# Shaping a minibinder to a PapB/FocB family regulator

The binder covers a largely helical surface on a PapB/FocB family fimbrial expression transcriptional regulator from Escherichia coli. That surface combines two helical stretches, one of them ending in a run of tyrosines, with part of the N-terminal segment.

The target's sequence is: MRQFLFMANDSDRYINAGCMTDVHFEGLVLISSIHSKKTINALREYLVNGISRKDACKKHNVSQGYFSVCLKKVREANNCASKLAAYYYR

The starting design, a helical minibinder of 88 residues, is: SKLRRALRKVFKTAGGNLRAKAAALYMSVNAKDIIYKGLISQEEMLKEVDKFFAANPEFAKKIDKELFKELMRVLFEVVDKEKAAENQ

The two are predicted to dock like this:
């Protein structure tokens, strides 16, 4: 491994069911300033655990419209953070 | 969760510095992968953190090294629990 940690990947913009690990998800939620516990739980079921968005929203009583708004925030945070992380890899 | 709390502590010291938060996040993502694959011990990881902070003073000004080490310890706990669950 050239350095302790290396990453920069603009191509990782695709967000789908089960696409990320727990630490990745938790960090993006913190960056995105999503505060609703039920919404965070629904997003975790979808992004980390691979549960369908319909089932995740039903399980946690979150409207699919609001879920889509928050998912967009996570996607944007992921794209932004992946580009910014490369800054410290000089 | 314990993981969320450890991440929040690290991010709190960075304040509004999104670049530092992003770097800390993706270092943690990569660290979990390495820990899961069994490629590093906890002692070795904490030494690597010391080396990285020494080599990157601008990062060290924005991210608290001891809180980042705490986050690494939490990642080892998380992986241990995941592997234990897989063996059942």
């Amino acid at each position: 491994m050239r350095q302790f940690l290396f990453m920069a990947n603009d191509s990782d913009r695709y967000i789908n069911a089960g696409c990320m690990t727990d630490v990745h998800f938790e960090g993006l939620v913190l960056i995105s300033s999503i505060h609703s516990k039920k919404t965070i739980n629904a997003l975790r079921e979808y992004l980390v655990n691979g549960i369908s968005r319909k089932d995740a929203c039903k399980k946690h009583n979150v409207s699919q419209g609001y879920f889509s708004v928050c998912l967009k925030k996570v996607r944007e945070a992921n794209n932004c953070a992946s580009k910014l992380a490369a800054y410290y890899y000089r | 969760s314990k993981l969320r709390r450890a991440l929040r502590k690290v991010f709190k010291t960075a304040g509004g510095n999104l670049r530092a938060k992003a770097a800390a996040l993706y270092m943690s993502v990569n660290a979990k992968d390495i820990i899961y694959k069994g490629l590093i011990s906890q002692e070795e990881m904490l030494k690597e953190v010391d080396k990285f902070f020494a080599a990157n003073p601008e990062f060290a000004k924005k991210i608290d090294k001891e809180l980042f080490k705490e986050l690494m310890r939490v990642l080892f706990e998380v992986v241990d629990k995941e592997k234990a669950a897989e063996n059942q």

Every structure here, and every conclusion about binding, comes from computational prediction rather than measurement. Each design is made from the baseline, the best design so far, and takes its place only if predicted to bind better. Replacements are always in the binder.

## Near the target's C-terminal tyrosines

What does N56D do to complex formation? It is predicted to disfavour it. The binder's N56, in the loop between helices 3 and 4, only grazes the target's Y88, and aspartate keeps no steady contact. The binder's I40 picks up the target's L5, but that does not compensate. An acid may be poorly suited to the end of a target helix, where backbone carbonyls tend to be exposed.

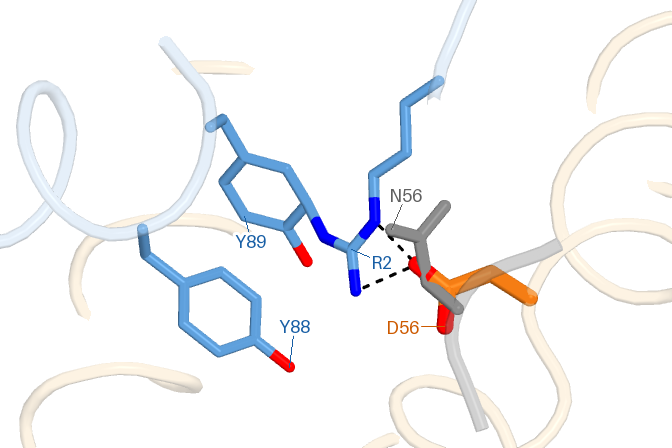
N56D beside the target's R2, Y88 and Y89, with the old side chain gray, the new one orange and target residues blue. Only one of the repeated predictions is pictured each time, with dashes for its possible hydrogen bonds; the description keeps to bonds found in a majority of the models.

Does N56R help or hurt? It helps, according to the prediction. Where asparagine barely reaches, arginine hydrogen bonds to the backbone of the target's Y88, and the binder's F52 gains contact with the target's Y89. A long hydrogen-bond donor seems to supply what aspartate cannot. N56R is carried forward in the baseline.

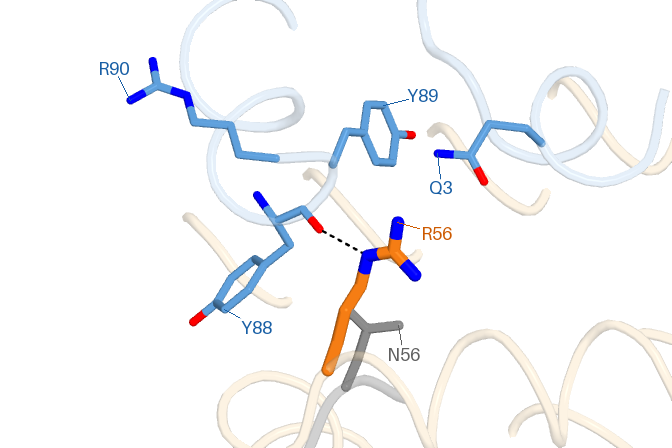
N56R with the target's Q3, Y88, Y89 and R90.

Is binding lost with R19E? No, it is predicted to be preserved. On the binder's helix 2, glutamate lies against the target's L84 and Y87 just as arginine does. This suggests that the carbon stem matters more than the charge at its tip. With no gain, the baseline keeps R19.

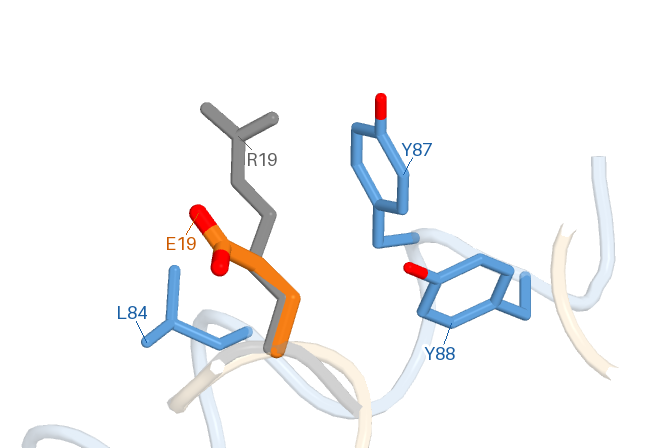
R19E with the target's L84, Y87 and Y88.

## The patch around the target's L30

True or false: would F11L favour binding relative to the baseline? False; it is predicted to disfavour it. From the binder's helix 1, F11 spreads across the target's G27, L30 and I31, whereas leucine meets only L30. Glycine has no side chain, so G27 probably leaves a hollow that a broad ring covers better.

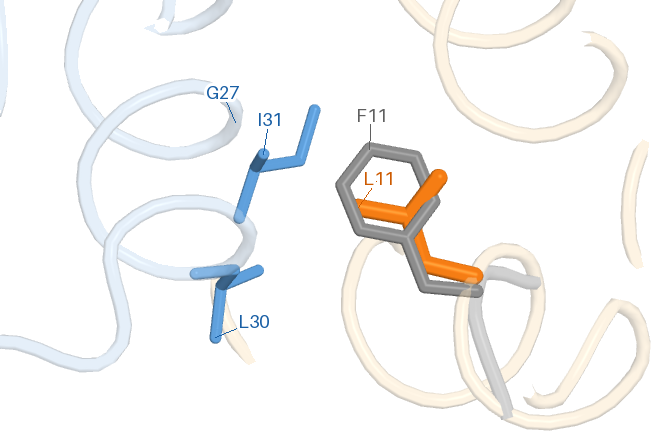
F11L with the target's G27, L30 and I31.

Might the F11V design bind more poorly? Yes, poorer binding is expected. Valine hardly reaches the target's L30 and misses G27 and I31. The binder's K21 and L25 now meet I31, but apparently cannot stand in for the ring. Being hydrophobic seems insufficient here without reach.

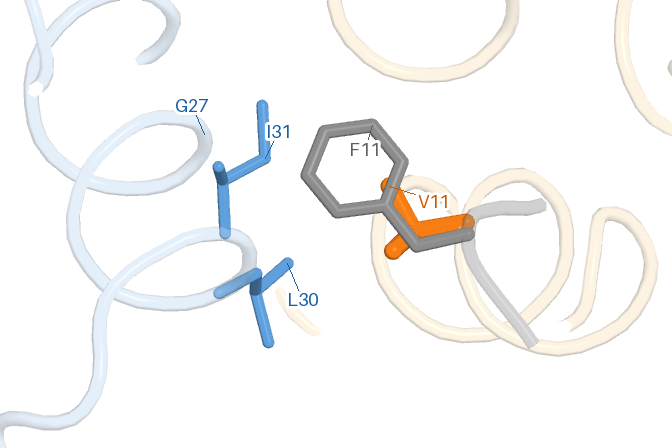
F11V with the target's G27, L30 and I31.

How does F11S affect complex formation? It is predicted to be strongly disfavoured. Like valine, serine gives up the ring's contacts and only brushes the target's L30. It is also polar and smaller still, which may explain the larger loss on this nonpolar patch.

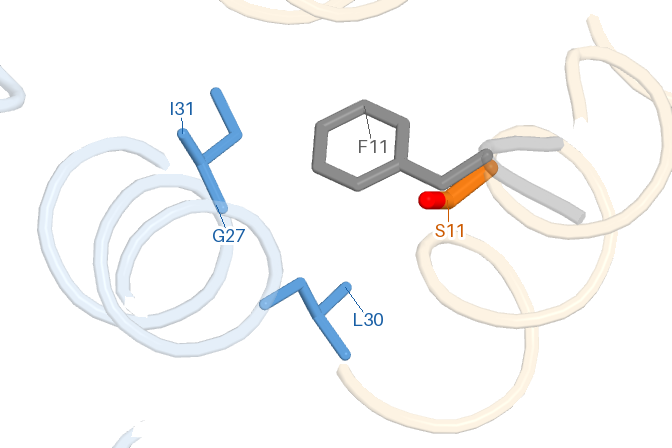
F11S with the target's G27, L30 and I31.

Do F11Q, Y26E and F52M together help or hurt? They hurt badly in the prediction. The binder's Q11 retains only the target's L30. On helix 2, Y26 hydrogen bonds to the target's H24 and N78 and rests against H24, A81, S82 and A85, while glutamate keeps just S82 and A85. On helix 3, methionine loses F52's contacts with the target's F6 and Y89. Three rings disappear at once, so the blame cannot be divided.

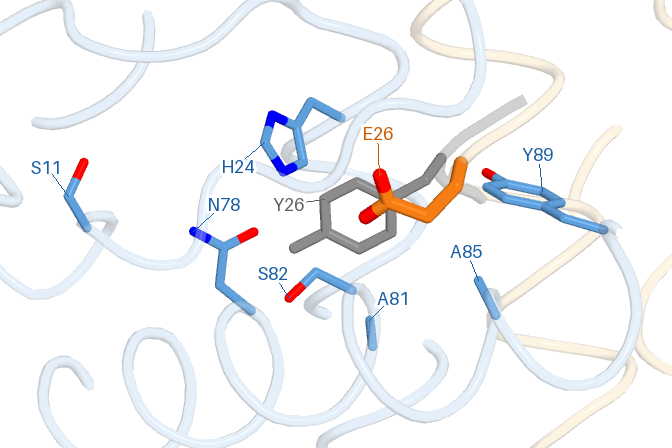
Y26E with target residues including H24, N78, A81, S82 and A85.

Does R4E cost the design any binding? No, predicted binding holds about level. R4, on the binder's helix 1, forms a salt bridge with the target's E26 and leans on L30. Glutamate gives up both and puts like charges close together, so the contacts do not explain the tolerance. Perhaps surrounding water screens the charges. R4 stays.

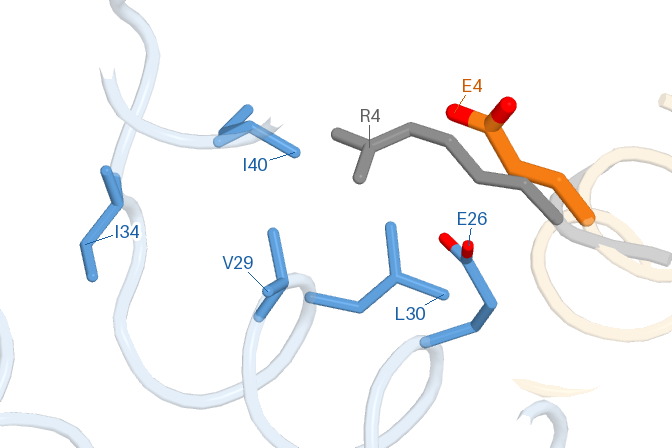
R4E with the target's E26, V29, L30, I34 and I40.

## Around the target's Y88 and R2

True or false: would A20S improve on the baseline? False; binding is predicted to be essentially unaffected. Alanine and serine, both small, each touch the target's Y88 from helix 2. The binder's R56 and E58 add contacts with Y88, and E58 hydrogen bonds to the target's Y87, yet no clear benefit follows.

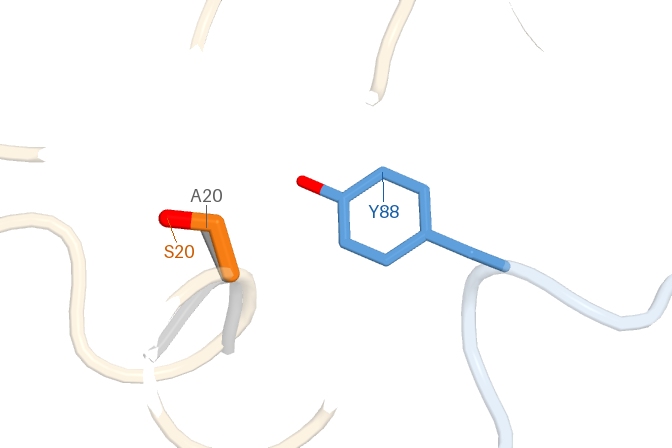
A20S next to the target's Y88.

Should the R19N design bind more poorly? Yes, weaker binding is expected. Asparagine keeps the target's L84 but trades Y87 for Y88, and the binder's M45 loses the target's F6. Since glutamate is tolerated, losing the positive charge is an unlikely cause. Asparagine may offer too little nonpolar surface toward Y87.

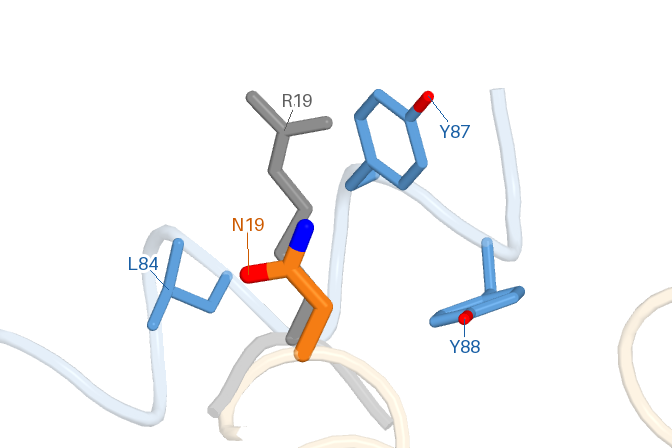
R19N with the target's L84, Y87 and Y88.

What happens to complex formation with F59L? It is predicted to be largely unchanged. On the binder's helix 4, leucine takes over phenylalanine's contact with the target's Y88, although the binder's A20 slips away from that tyrosine. Unlike position 11, this site seems content with either hydrophobic side chain. The baseline keeps F59.

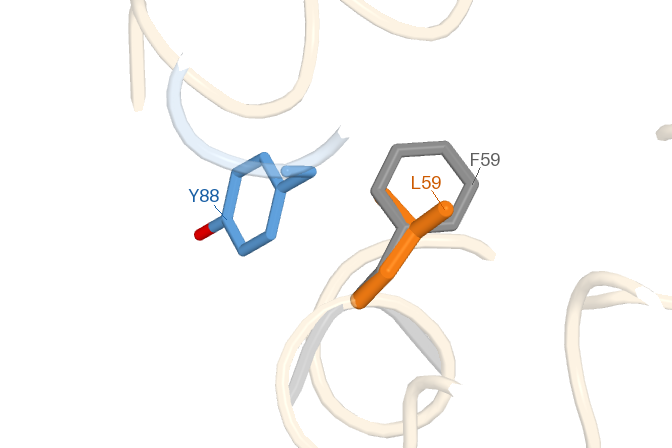
F59L next to the target's Y88.

Does K51M help or hurt? Neither, by the prediction. K51, on the binder's helix 3, has no lasting contact with the target, while methionine settles against the target's R2. A new contact with a probably flexible terminus need not add much.

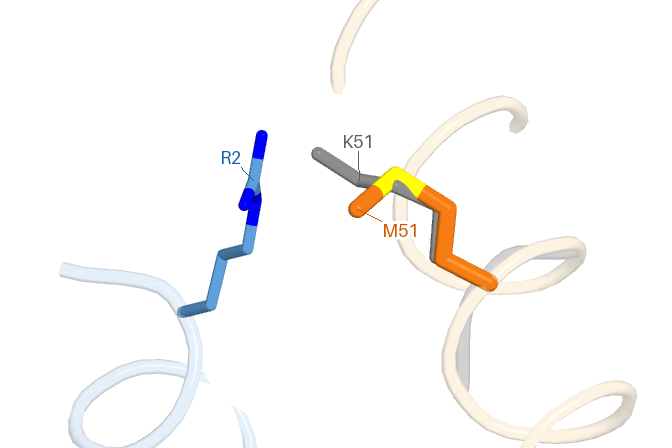
K51M next to the target's R2.

Is binding lost with A20L? Yes, it is predicted to decline. Leucine still touches the target's Y88, and the binder's R4 now lies near the target's like-charged R44. The contacts give no clear cause, but with alanine and serine both accepted, the space beside Y88 may suit only small side chains.

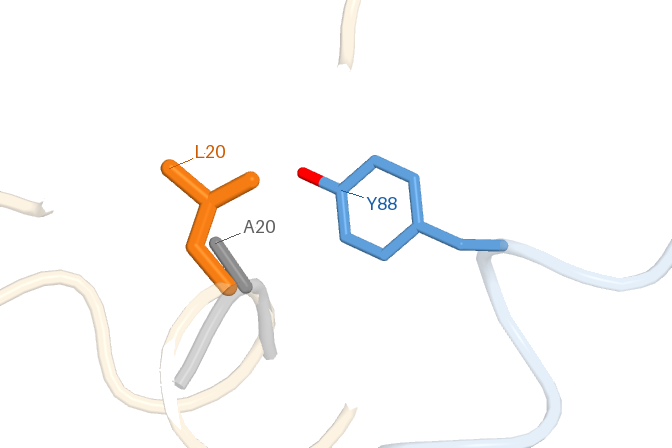
A20L next to the target's Y88.

## Helix 2 and its neighbours

True or false: would L25K, E48K and E58L together favour binding? False; they are predicted to disfavour it severely. In the baseline, the binder's L25 lies against the target's G27 and L28, E48 on helix 3 meets the target's L5, and E58 on helix 4 skims Y88. The new design has no reliable modelled placement, so its contacts are unknown. Burying lysine at position 25 is a plausible culprit, but it is not tested alone.

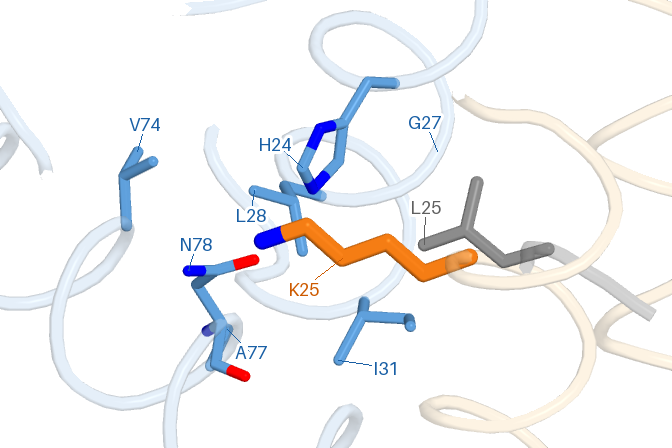
L25K, overlaid on the baseline's pose, with target residues including H24, G27, L28 and I31.

Might K51D make for poorer binding? No; binding is expected to be similar. Neither lysine nor aspartate holds a steady contact with the target. With methionine also neutral, the binder's position 51 appears to contribute little, and the baseline stands.

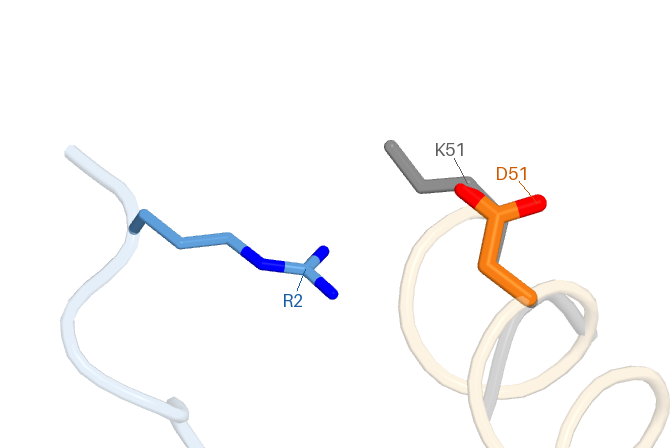
K51D with the target's R2.

How do S28I, E48D and F59L together affect complex formation? It is predicted to be heavily disfavoured. Position 28, on the binder's helix 2, only brushes the target's V23 before and after. The shorter D48 loses the target's L5, while L59 keeps Y88. On helix 1, the binder's L3 and R4 lose the target's D22 and L30, respectively. F59L alone is neutral, so suspicion falls on the other replacements or on the combination.

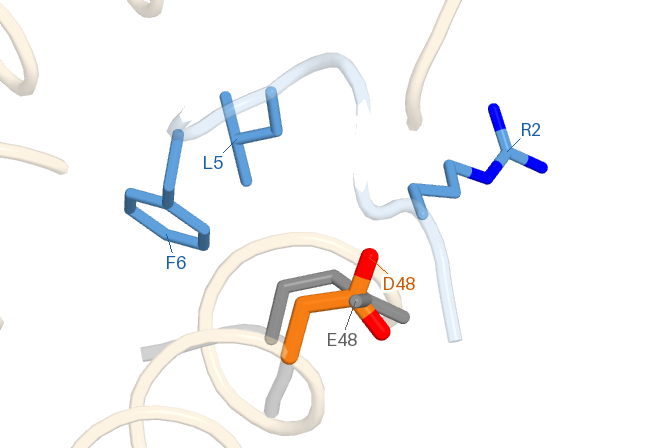
E48D with the target's R2, L5 and F6.

Do R19V, Y26F and I34E, all on helix 2, help or hurt? Together they are predicted to help. Valine keeps the target's L84 and Y87 and adds Y88, plausibly a good nonpolar fit. Phenylalanine gives up tyrosine's hydrogen bonds to the target's H24 and N78 but still covers H24, A81, S82 and A85, so the hydroxyl appears dispensable here. Position 34 shifts from the target's L5 to F4, and the binder's R56 now also leans on Y88. No single replacement can take the credit, and all three join the baseline.

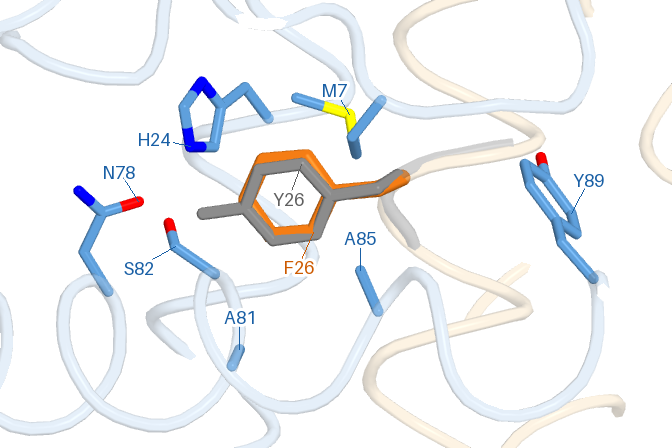
Y26F with target residues including H24, N78, A81, S82 and A85.

Is binding lost with A20F, E34D and E58I combined? Yes, a steep decline is predicted. In the baseline, the binder's A20 grazes the target's Y88, E58 rests on it, and E34 meets the target's F4. The new design cannot be placed on the target with confidence. Crowding by F20 would agree with the A20L result, though the other replacements may contribute.

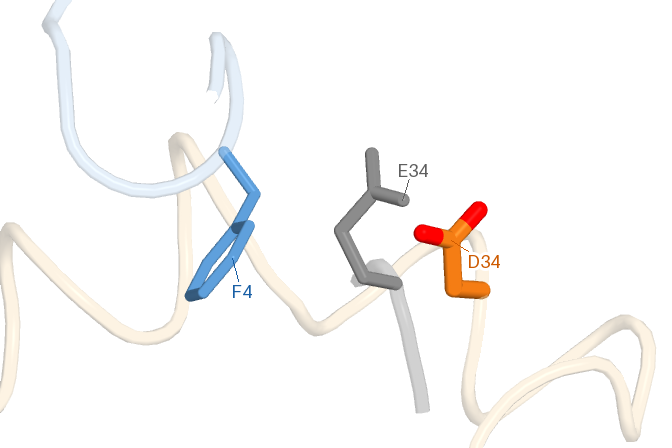
E34D, overlaid on the baseline's pose, with the target's F4.

True or false: would F26G, Q42E and R56H together favour binding? False; much poorer binding is predicted. Glycine abandons the ring's contacts with the target's H24, A81, S82 and A85, and may loosen helix 2. Histidine loses arginine's hydrogen bond and packing at the target's Y88. Position 42, on helix 3, makes no steady contact either way, so the other two replacements are likelier causes, in unknown shares.

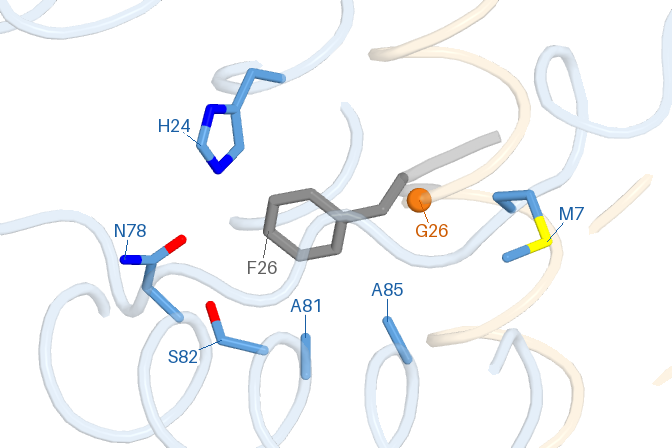
F26G with target residues including H24, N78, A81, S82 and A85.

## What this surface asks of a binder

The best design carries R19V, Y26F, I34E and N56R. It is predicted to bind better than the starting design, through a confidently modelled interface.

Its sequence is: SKLRRALRKVFKTAGGNLVAKAAALFMSVNAKDEIYKGLISQEEMLKEVDKFFAARPEFAKKIDKELFKELMRVLFEVVDKEKAAENQ

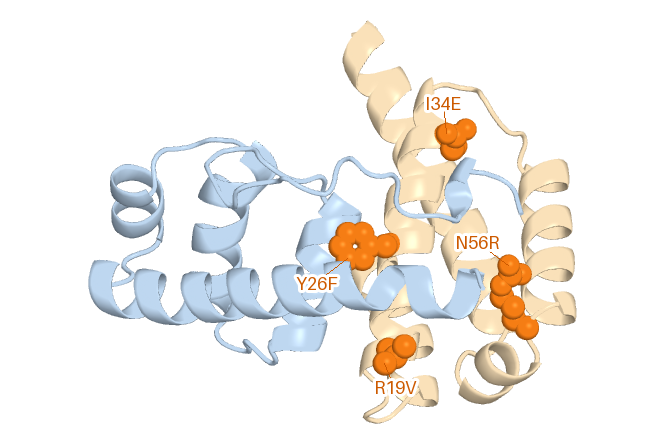
The whole final complex, with the target pale blue, the binder pale orange and the side chains that differ from the start as orange spheres.

The predictions favour a broad nonpolar core. The clearest case is the binder's F11, whose ring spans the target's G27, L30 and I31. A ring at binder position 26, over the target's H24, A81, S82 and A85, also looks valuable, as does leucine at 25 against the target's G27 and L28, though the evidence for both comes from combined replacements.

Around the target's Y88, the predictions favour arginine at binder position 56 to reach the backbone, a small residue at 20, and phenylalanine or leucine at 59. Position 19 seems to need enough nonpolar surface to meet the target's L84 and Y87. Charge matters little at binder positions 4, 19 and 51.

The predictions argue against smaller side chains at binder position 11, bulk at 20, asparagine at 19 and aspartate at 56. More tentatively, they warn against removing the ring at 26, placing a charge at 25 or disturbing the glutamate at 48.